User: The target is a DUF4279 domain-containing protein from Jeotgalibacillus.

Target sequence: MVYFKLEAEDFSLEEITARLGISPTLTYKKGDLIHHMEGSSPSFQRSTRWHYGTEEESFDVKVQLDKVLSMLHGKEEVIKTVKTELNAACKIVIVIYMEEGITPGLYLDLPQINFIHSIQAEVDVDLYAHPYADME

Starting antibody Fv: VH: EVQLQQSGPELVKPGASVKISCKTSGYGFGYLNYYWVKQSLGKSLEWIGGNEGKSGKITYKQFFKGKATLTVDKSSSTAYMELRSLTSEDSAVYYCARSSLWDEYAAGFWGQGTSVTVSS VL: DIVMTQSQKFMSTSVGDRVSVTCKSSQNVYKFLAWYQQKPGQSPKALIYSTSMRMSGVPDHFTGSGSGTDFTLTISNVQSADLAEYFCQQYQSYPYTFGGGTKLEIK

Predicted structure:
Amino acid sequence: MVYFKLEAEDFSLEEITARLGISPTLTYKKGDLIHHMEGSSPSFQRSTRWHYGTEEESFDVKVQLDKVLSMLHGKEEVIKTVKTELNAACKIVIVIYMEEGITPGLYLDLPQINFIHSIQAEVDVDLYAHPYADME
Amino acid sequence: EVQLQQSGPELVKPGASVKISCKTSGYGFGYLNYYWVKQSLGKSLEWIGGNEGKSGKITYKQFFKGKATLTVDKSSSTAYMELRSLTSEDSAVYYCARSSLWDEYAAGFWGQGTSVTVSS
Amino acid sequence: DIVMTQSQKFMSTSVGDRVSVTCKSSQNVYKFLAWYQQKPGQSPKALIYSTSMRMSGVPDHFTGSGSGTDFTLTISNVQSADLAEYFCQQYQSYPYTFGGGTKLEIK
């Protein structure tokens, strides 16, 4: 899974959606209840977050990253302006589920790196290693 | 595109058991939640239970405790629901559903359904 | 159990109209509410999650709104392909529960 994340203490999700011209795939508003399973103490979002990502749940990270960056093309200046105005963190998040010792590989080409730099975003890779518990 | 492939229709006698399978693409299987839903003819949807991938927790609606058994096989990326002691009231379409990567708890993707018909 | 109520069982409309499907919960579900579309002879399809977030590939003439106990699915510029039954569902706490459904007819 690949997504772009804009995070700051608080901001108008509607205003940012309008300025970017992109419908987000997931949002969190500061003060919203964090979803809890029964028996957990309630906690609340400490920041506002705006996400745009792919629906593709494939092993191909490069194709997913290309789709996300393609949506952001032409938005470089507005993203940088919003980042500065909000004192926001901008990240490209790559989530990898490792199953049965098989990995998708992670490869960033120069055009991808240059674009990510042009929007002043960091790359954050979340690796989930599934233990071989079912083999016990 | 995410697809959930369910096993085919079942025509069974009262008192029998059936085991319905729900196979997904396999990517992320152990980290996602799987839900089972009953729909009787012309009626609303009824949540049967769920299997949480991350925690391993299995939860049933009270009515379905003892009727349904939910299991998962991570090696085949397949979720199962077994229905026991079938009666005509168990005749329905049964759906599996999976959470999405965007919302861990919502049923974002649905199988095609499995028709179970219990007749004498 | 949280009871989900869709007071309108049937709604009739015309292509190009705007229609609102309502859903009420018996207790606060915050924004943990989803909308599903079920066309005749098909499985349910997720439209909206987290009250207002559209699933990928869902047309933008579907919008979700509300909070707490009162929720609305709005279908603007209704299309003939929108002939379906619409269900709300809370997923705040187990057991998850569905509304009774609203059948939309297109004239």

Expert: All structures here are computer models, and the effects on binding are predicted from them rather than measured.

User: Numbering each chain sequentially, what does heavy-chain G53L do?

Expert: It comes out ahead in the prediction and becomes the running best. Neither residue at this CDR-H2 position makes a lasting target contact. Elsewhere, light-chain Y91 settles against target H35 while contacts with target M1, P24 and T54 lapse, which leaves the gain without a clear explanation.

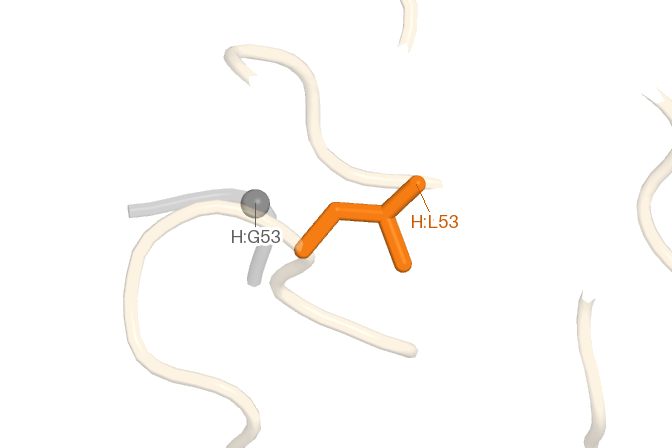
Heavy-chain G53L, old residue in gray and new in orange, with no target residue (otherwise blue) near enough to draw. Throughout, dashed lines are the polar contacts of just the one model drawn; some don't hold up in repeat predictions, and the text doesn't count them.

User: What about heavy-chain Y27F, Y31F and L101G together?

Expert: Predicted binding is weaker than for the running best. Both CDR-H1 rings still meet the target but lose their hydrogen bonds to its backbone. In CDR-H3, glycine gives up leucine's packing against target E57 and Y97. Any of these losses could contribute.

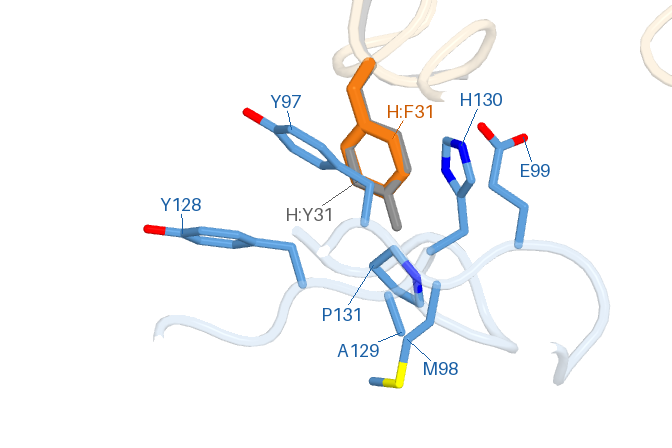
Heavy-chain Y31F beside target Y97, Y128 and H130.

User: And heavy-chain G28D with Y31L?

Expert: This candidate falls far behind in the prediction. Heavy-chain position 28 loses its backbone hydrogen bond to target E99. The leucine reaches target Y97 but lacks tyrosine's hydrogen bonds and its contact with target Y128 and H130.

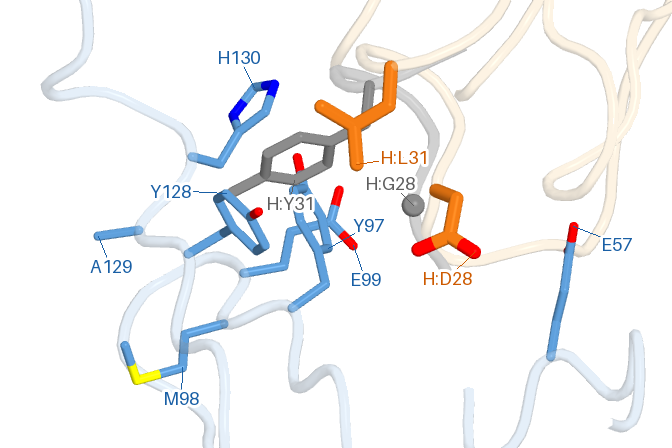
Heavy-chain G28D and Y31L near target Y97, E99 and Y128.

User: How do heavy-chain G26Y, Y31M and L101H fare?

Expert: They weaken predicted binding. The new tyrosine only grazes target Y97, and methionine loses the old ring's hydrogen bonds to the target backbone. Histidine bonds to target Y97, but that position's backbone bond to target E57 disappears.

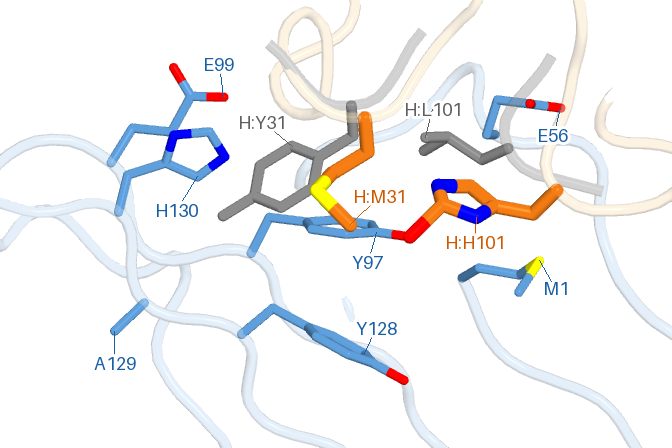
Heavy-chain Y31M and L101H with target M1, Y97 and Y128.

User: What happens with heavy-chain Y27I and G28S?

Expert: Predicted binding is much weaker. Tyrosine lies across target E57, S58, F59 and Y97, whereas isoleucine meets only E57. Serine rests against target Y97 but lacks glycine's backbone bond to target E99.

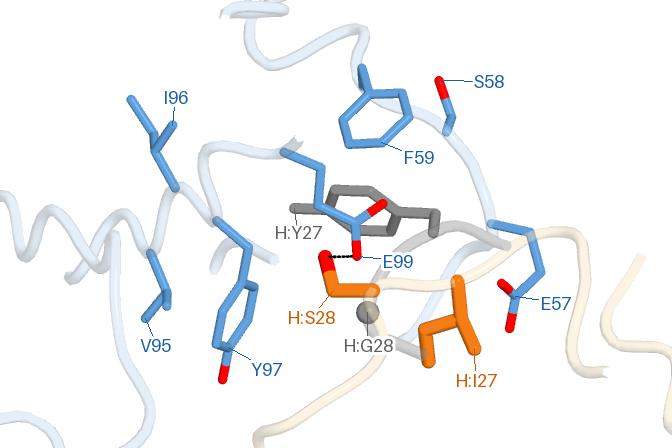
Heavy-chain Y27I and G28S facing target E57, F59, Y97 and E99.

User: And light-chain S56N?

Expert: It comes out about level in the prediction, so serine stays. Both small polar residues merely brush target E55 from CDR-L2.

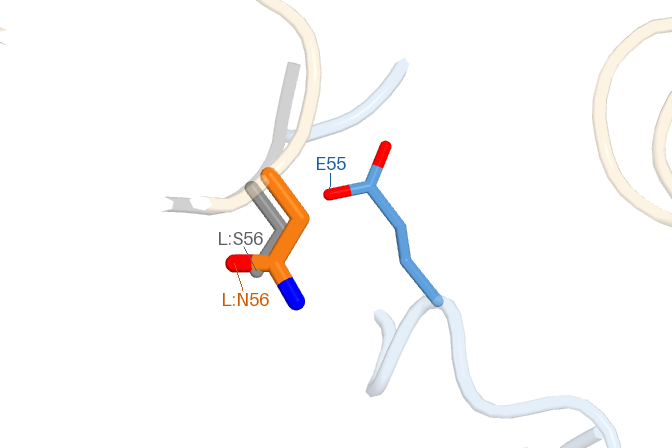
Light-chain S56N next to target E55.

User: What about heavy-chain L53Y with S55W?

Expert: The pair comes out behind in the prediction. Tyrosine, like leucine, finds no stable partner. Tryptophan reaches from CDR-H2 to target M37, but heavy-chain Y105 loses that same contact, so the added bulk may just trade one interaction for another.

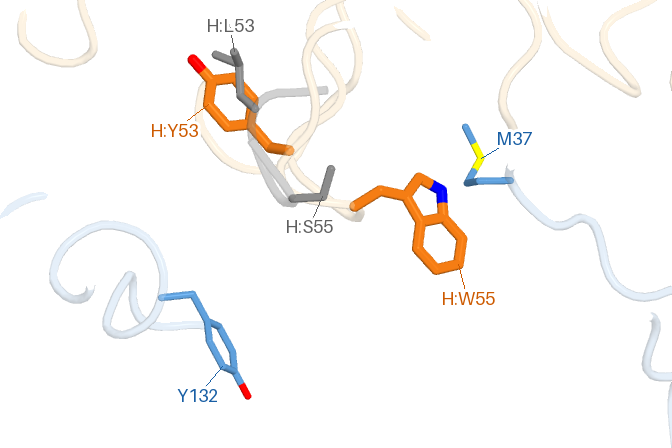
Heavy-chain L53Y and S55W with target M37 and Y132.

User: Suppose heavy-chain S99F and L101V are combined with light-chain Y96L?

Expert: Predicted binding is far weaker. In the running best, heavy-chain L101 sits against target E57 and Y97, while heavy-chain S99 and light-chain Y96 skim target E57 and M37, respectively. This candidate cannot be placed reliably on the target, so its new contacts are unknown.

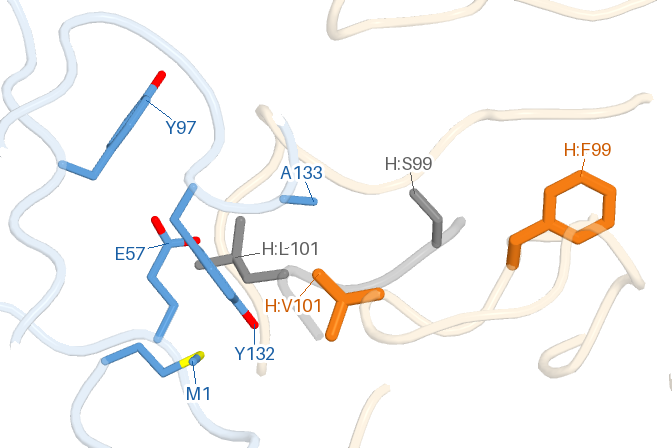
Heavy-chain S99F and L101V with target M1, E57 and Y97.

User: What does heavy-chain G28E do alone?

Expert: It lands behind in the prediction. Glutamate meets target Y97 and E57, bringing like charges together, and CDR-H1 loses hydrogen bonds to target Y97 and E99. Repulsion may contribute, but the candidates with aspartate or neutral serine here also lose this position's bond to E99, suggesting that the loop needs glycine's small size or flexibility.

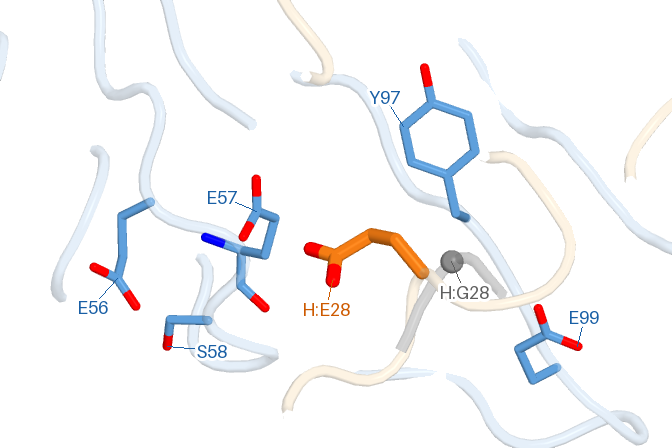
Heavy-chain G28E near target E57, Y97 and E99.

User: And heavy-chain R98T with L101V?

Expert: The prediction puts this candidate far behind, with no dependable bound arrangement. Threonine removes the positive charge that forms a salt bridge with target E57, and valine shortens a side chain lying against that same glutamate. Their effects cannot be separated.

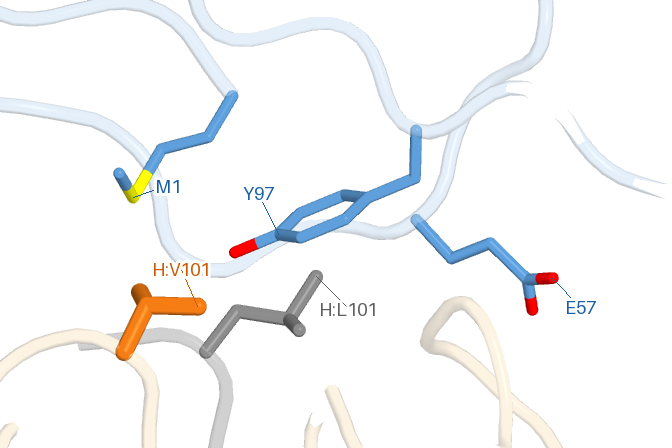
Heavy-chain L101V beside target M1, E57 and Y97.

User: How does heavy-chain Y27F fare by itself?

Expert: Predicted binding is weaker. Phenylalanine keeps the ring's contacts with target E57, S58, F59 and Y97 but cannot hydrogen-bond to the Y97 backbone. The hydroxyl therefore seems to matter, although CDR-H3 also loses some contact with target E57.

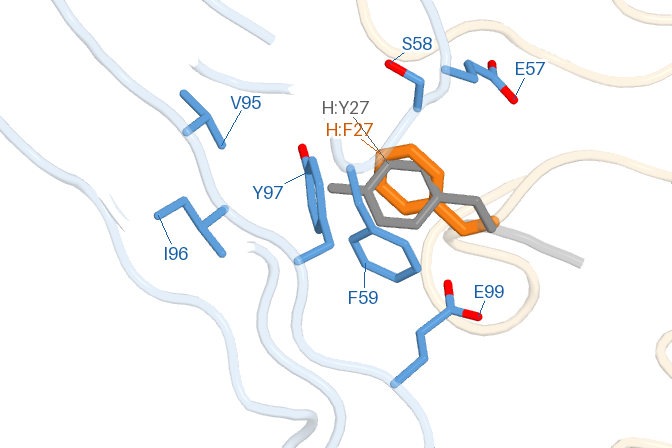
Heavy-chain Y27F among target E57, S58, F59 and Y97.

User: What about heavy-chain K54R with light-chain M53L and Q92L?

Expert: Predicted binding is stronger, and all three substitutions enter the running best. In CDR-L2, leucine keeps methionine's hydrophobic contact with target L26 but leaves T25. The arginine grazes target Y97 where lysine grazed A133, and light-chain L92 skims target L33 and H36 as well as H35. These modest shifts do not reveal which substitution helps.

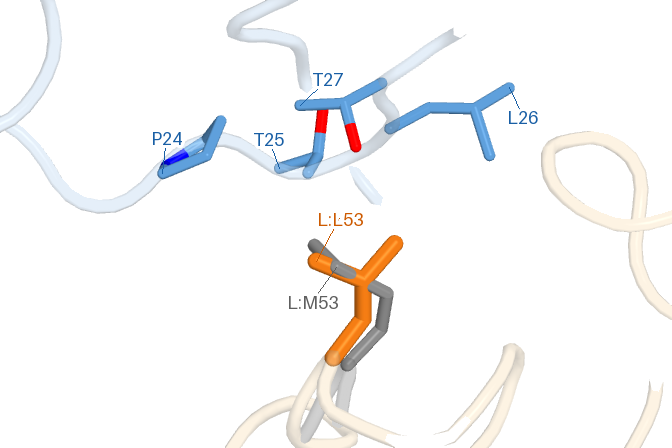
Light-chain M53L alongside target T25 and L26.

User: And light-chain Y91A?

Expert: Predicted binding is essentially unchanged, and tyrosine is kept. This CDR-L3 position hydrogen-bonds to target H35 through its backbone, which alanine also does, probably explaining the tolerance.

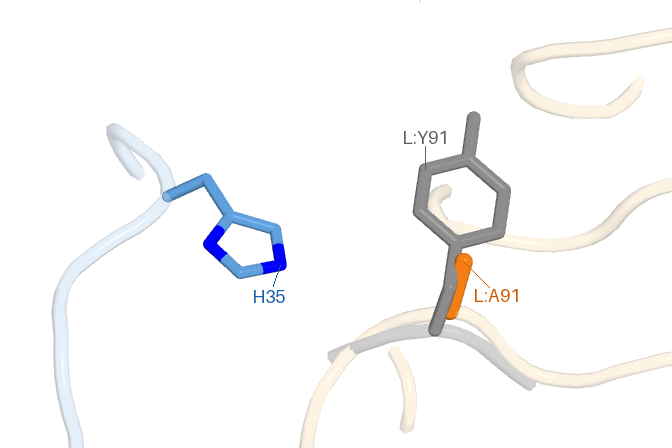
Light-chain Y91A beside target H35.

User: What follows from heavy-chain Y105A with light-chain L53I?

Expert: They come out far behind in the prediction. Alanine in CDR-H3 still meets target H35, though it offers much less surface than tyrosine. Isoleucine, branched closer to the backbone than leucine, only brushes target T25 and L26. Poorer packing at either site could be responsible.

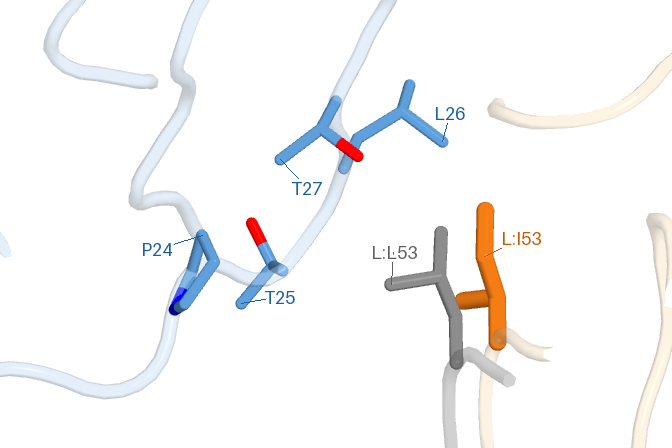
Light-chain L53I near target T25 and L26.

User: How about heavy-chain W102F and light-chain L92E?

Expert: Predicted binding is weaker. The smaller CDR-H3 ring still rests on target E55, and glutamate skims target L33, H35 and H36 as leucine does. The contacts do not account for the decline.

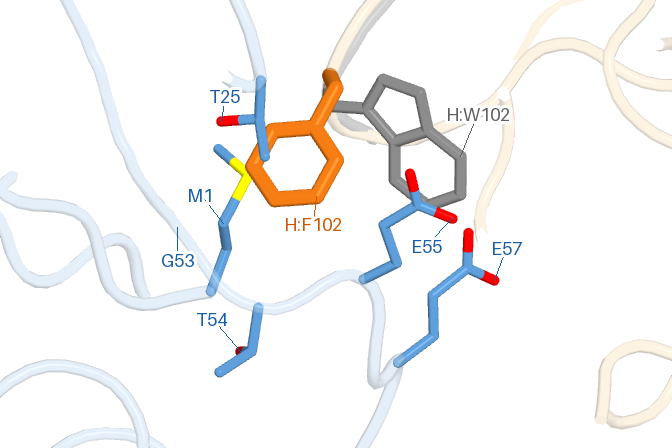
Heavy-chain W102F with target T54, E55 and E57.

User: And heavy-chain G30K with light-chain Y49F?

Expert: This candidate comes out ahead in the prediction and becomes the running best. Lysine in CDR-H1 lies against target H130, which glycine hardly reaches. The framework phenylalanine exchanges a hydrogen bond to the target T25 backbone for hydrophobic contact with target L26, and light-chain K31 gains packing against target D32. Closer packing plausibly helps, but neither substitution is tested alone.

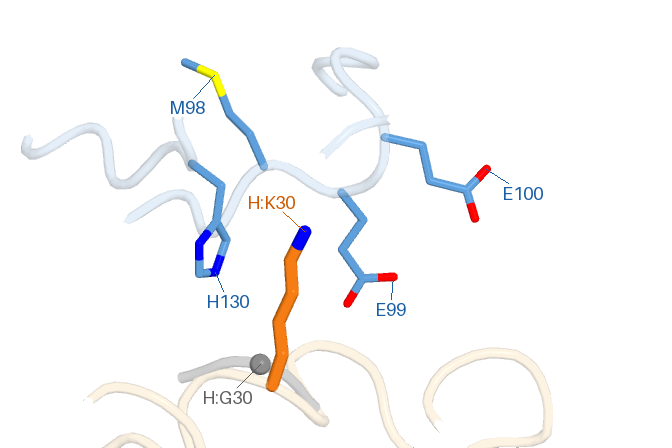
Heavy-chain G30K near target E99, E100 and H130.

User: What about heavy-chain Y27K with light-chain F32D and Y91G?

Expert: Predicted binding is much weaker, and no trustworthy placement emerges. Charged residues replace the heavy-chain ring spanning target E57 to F59 and Y97, and the CDR-L1 ring against target L33 and H35. Glycine removes another ring beside H35. Lost aromatic packing is a plausible cause.

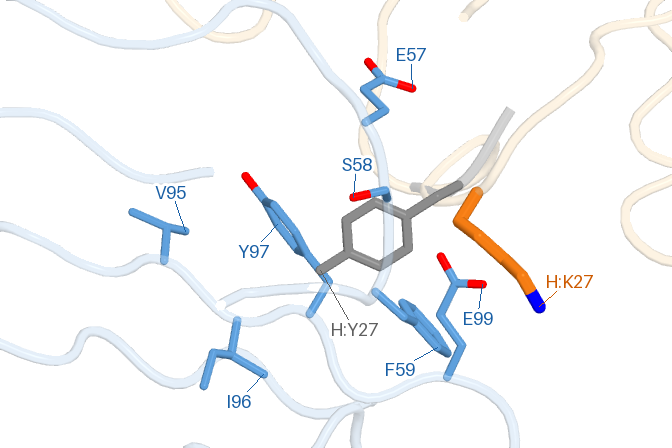
Heavy-chain Y27K with target E57, F59 and Y97.

User: Which design is best overall, and what does this target want?

Expert: The best carries heavy-chain G30K, G53L and K54R with light-chain Y49F, M53L and Q92L. Its predicted binding is far stronger than the starting design's, and its interface is modelled with confidence.

Its sequence: VH: EVQLQQSGPELVKPGASVKISCKTSGYGFKYLNYYWVKQSLGKSLEWIGGNELRSGKITYKQFFKGKATLTVDKSSSTAYMELRSLTSEDSAVYYCARSSLWDEYAAGFWGQGTSVTVSS VL: DIVMTQSQKFMSTSVGDRVSVTCKSSQNVYKFLAWYQQKPGQSPKALIFSTSLRMSGVPDHFTGSGSGTDFTLTISNVQSADLAEYFCQQYLSYPYTFGGGTKLEIK

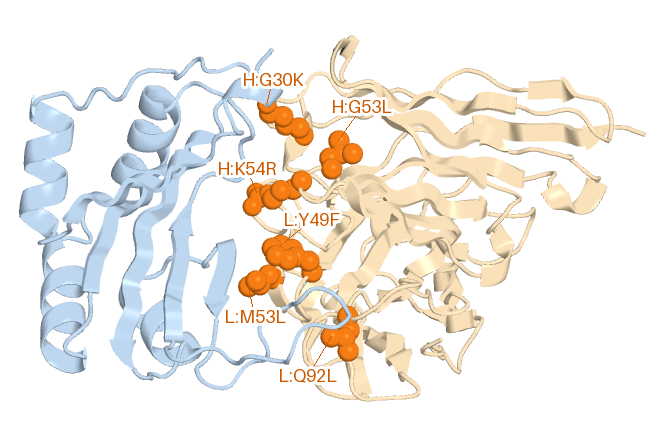
The whole final complex, with the target pale blue, the binder pale orange and side chains differing from the start as orange spheres.

The predictions favor tyrosines at heavy-chain 27 and 31, combining ring packing with hydrogen bonds to the target backbone at Y97, M98 and Y128, and glycine at heavy-chain 28, bonded to target E99. They also favor keeping positive heavy-chain R98 and hydrophobic L101 at target E57, and the large rings of heavy-chain W102 and Y105 at target E55 and H35, though that evidence comes from combined substitutions.

In the best model, light-chain Y30 and F32 cover target L33, light-chain K31 pairs with target D32, and nonpolar light-chain F49 and L53 meet target L26. The predicted gains come from substitutions around the established anchors, including heavy-chain K30 as part of a pair and heavy-chain L53 outside the contact surface. The predictions argue against removing the CDR-H1 tyrosine hydroxyls, adding a side chain at heavy-chain 28, shrinking the CDR-H3 contact residues or replacing interface rings with charges.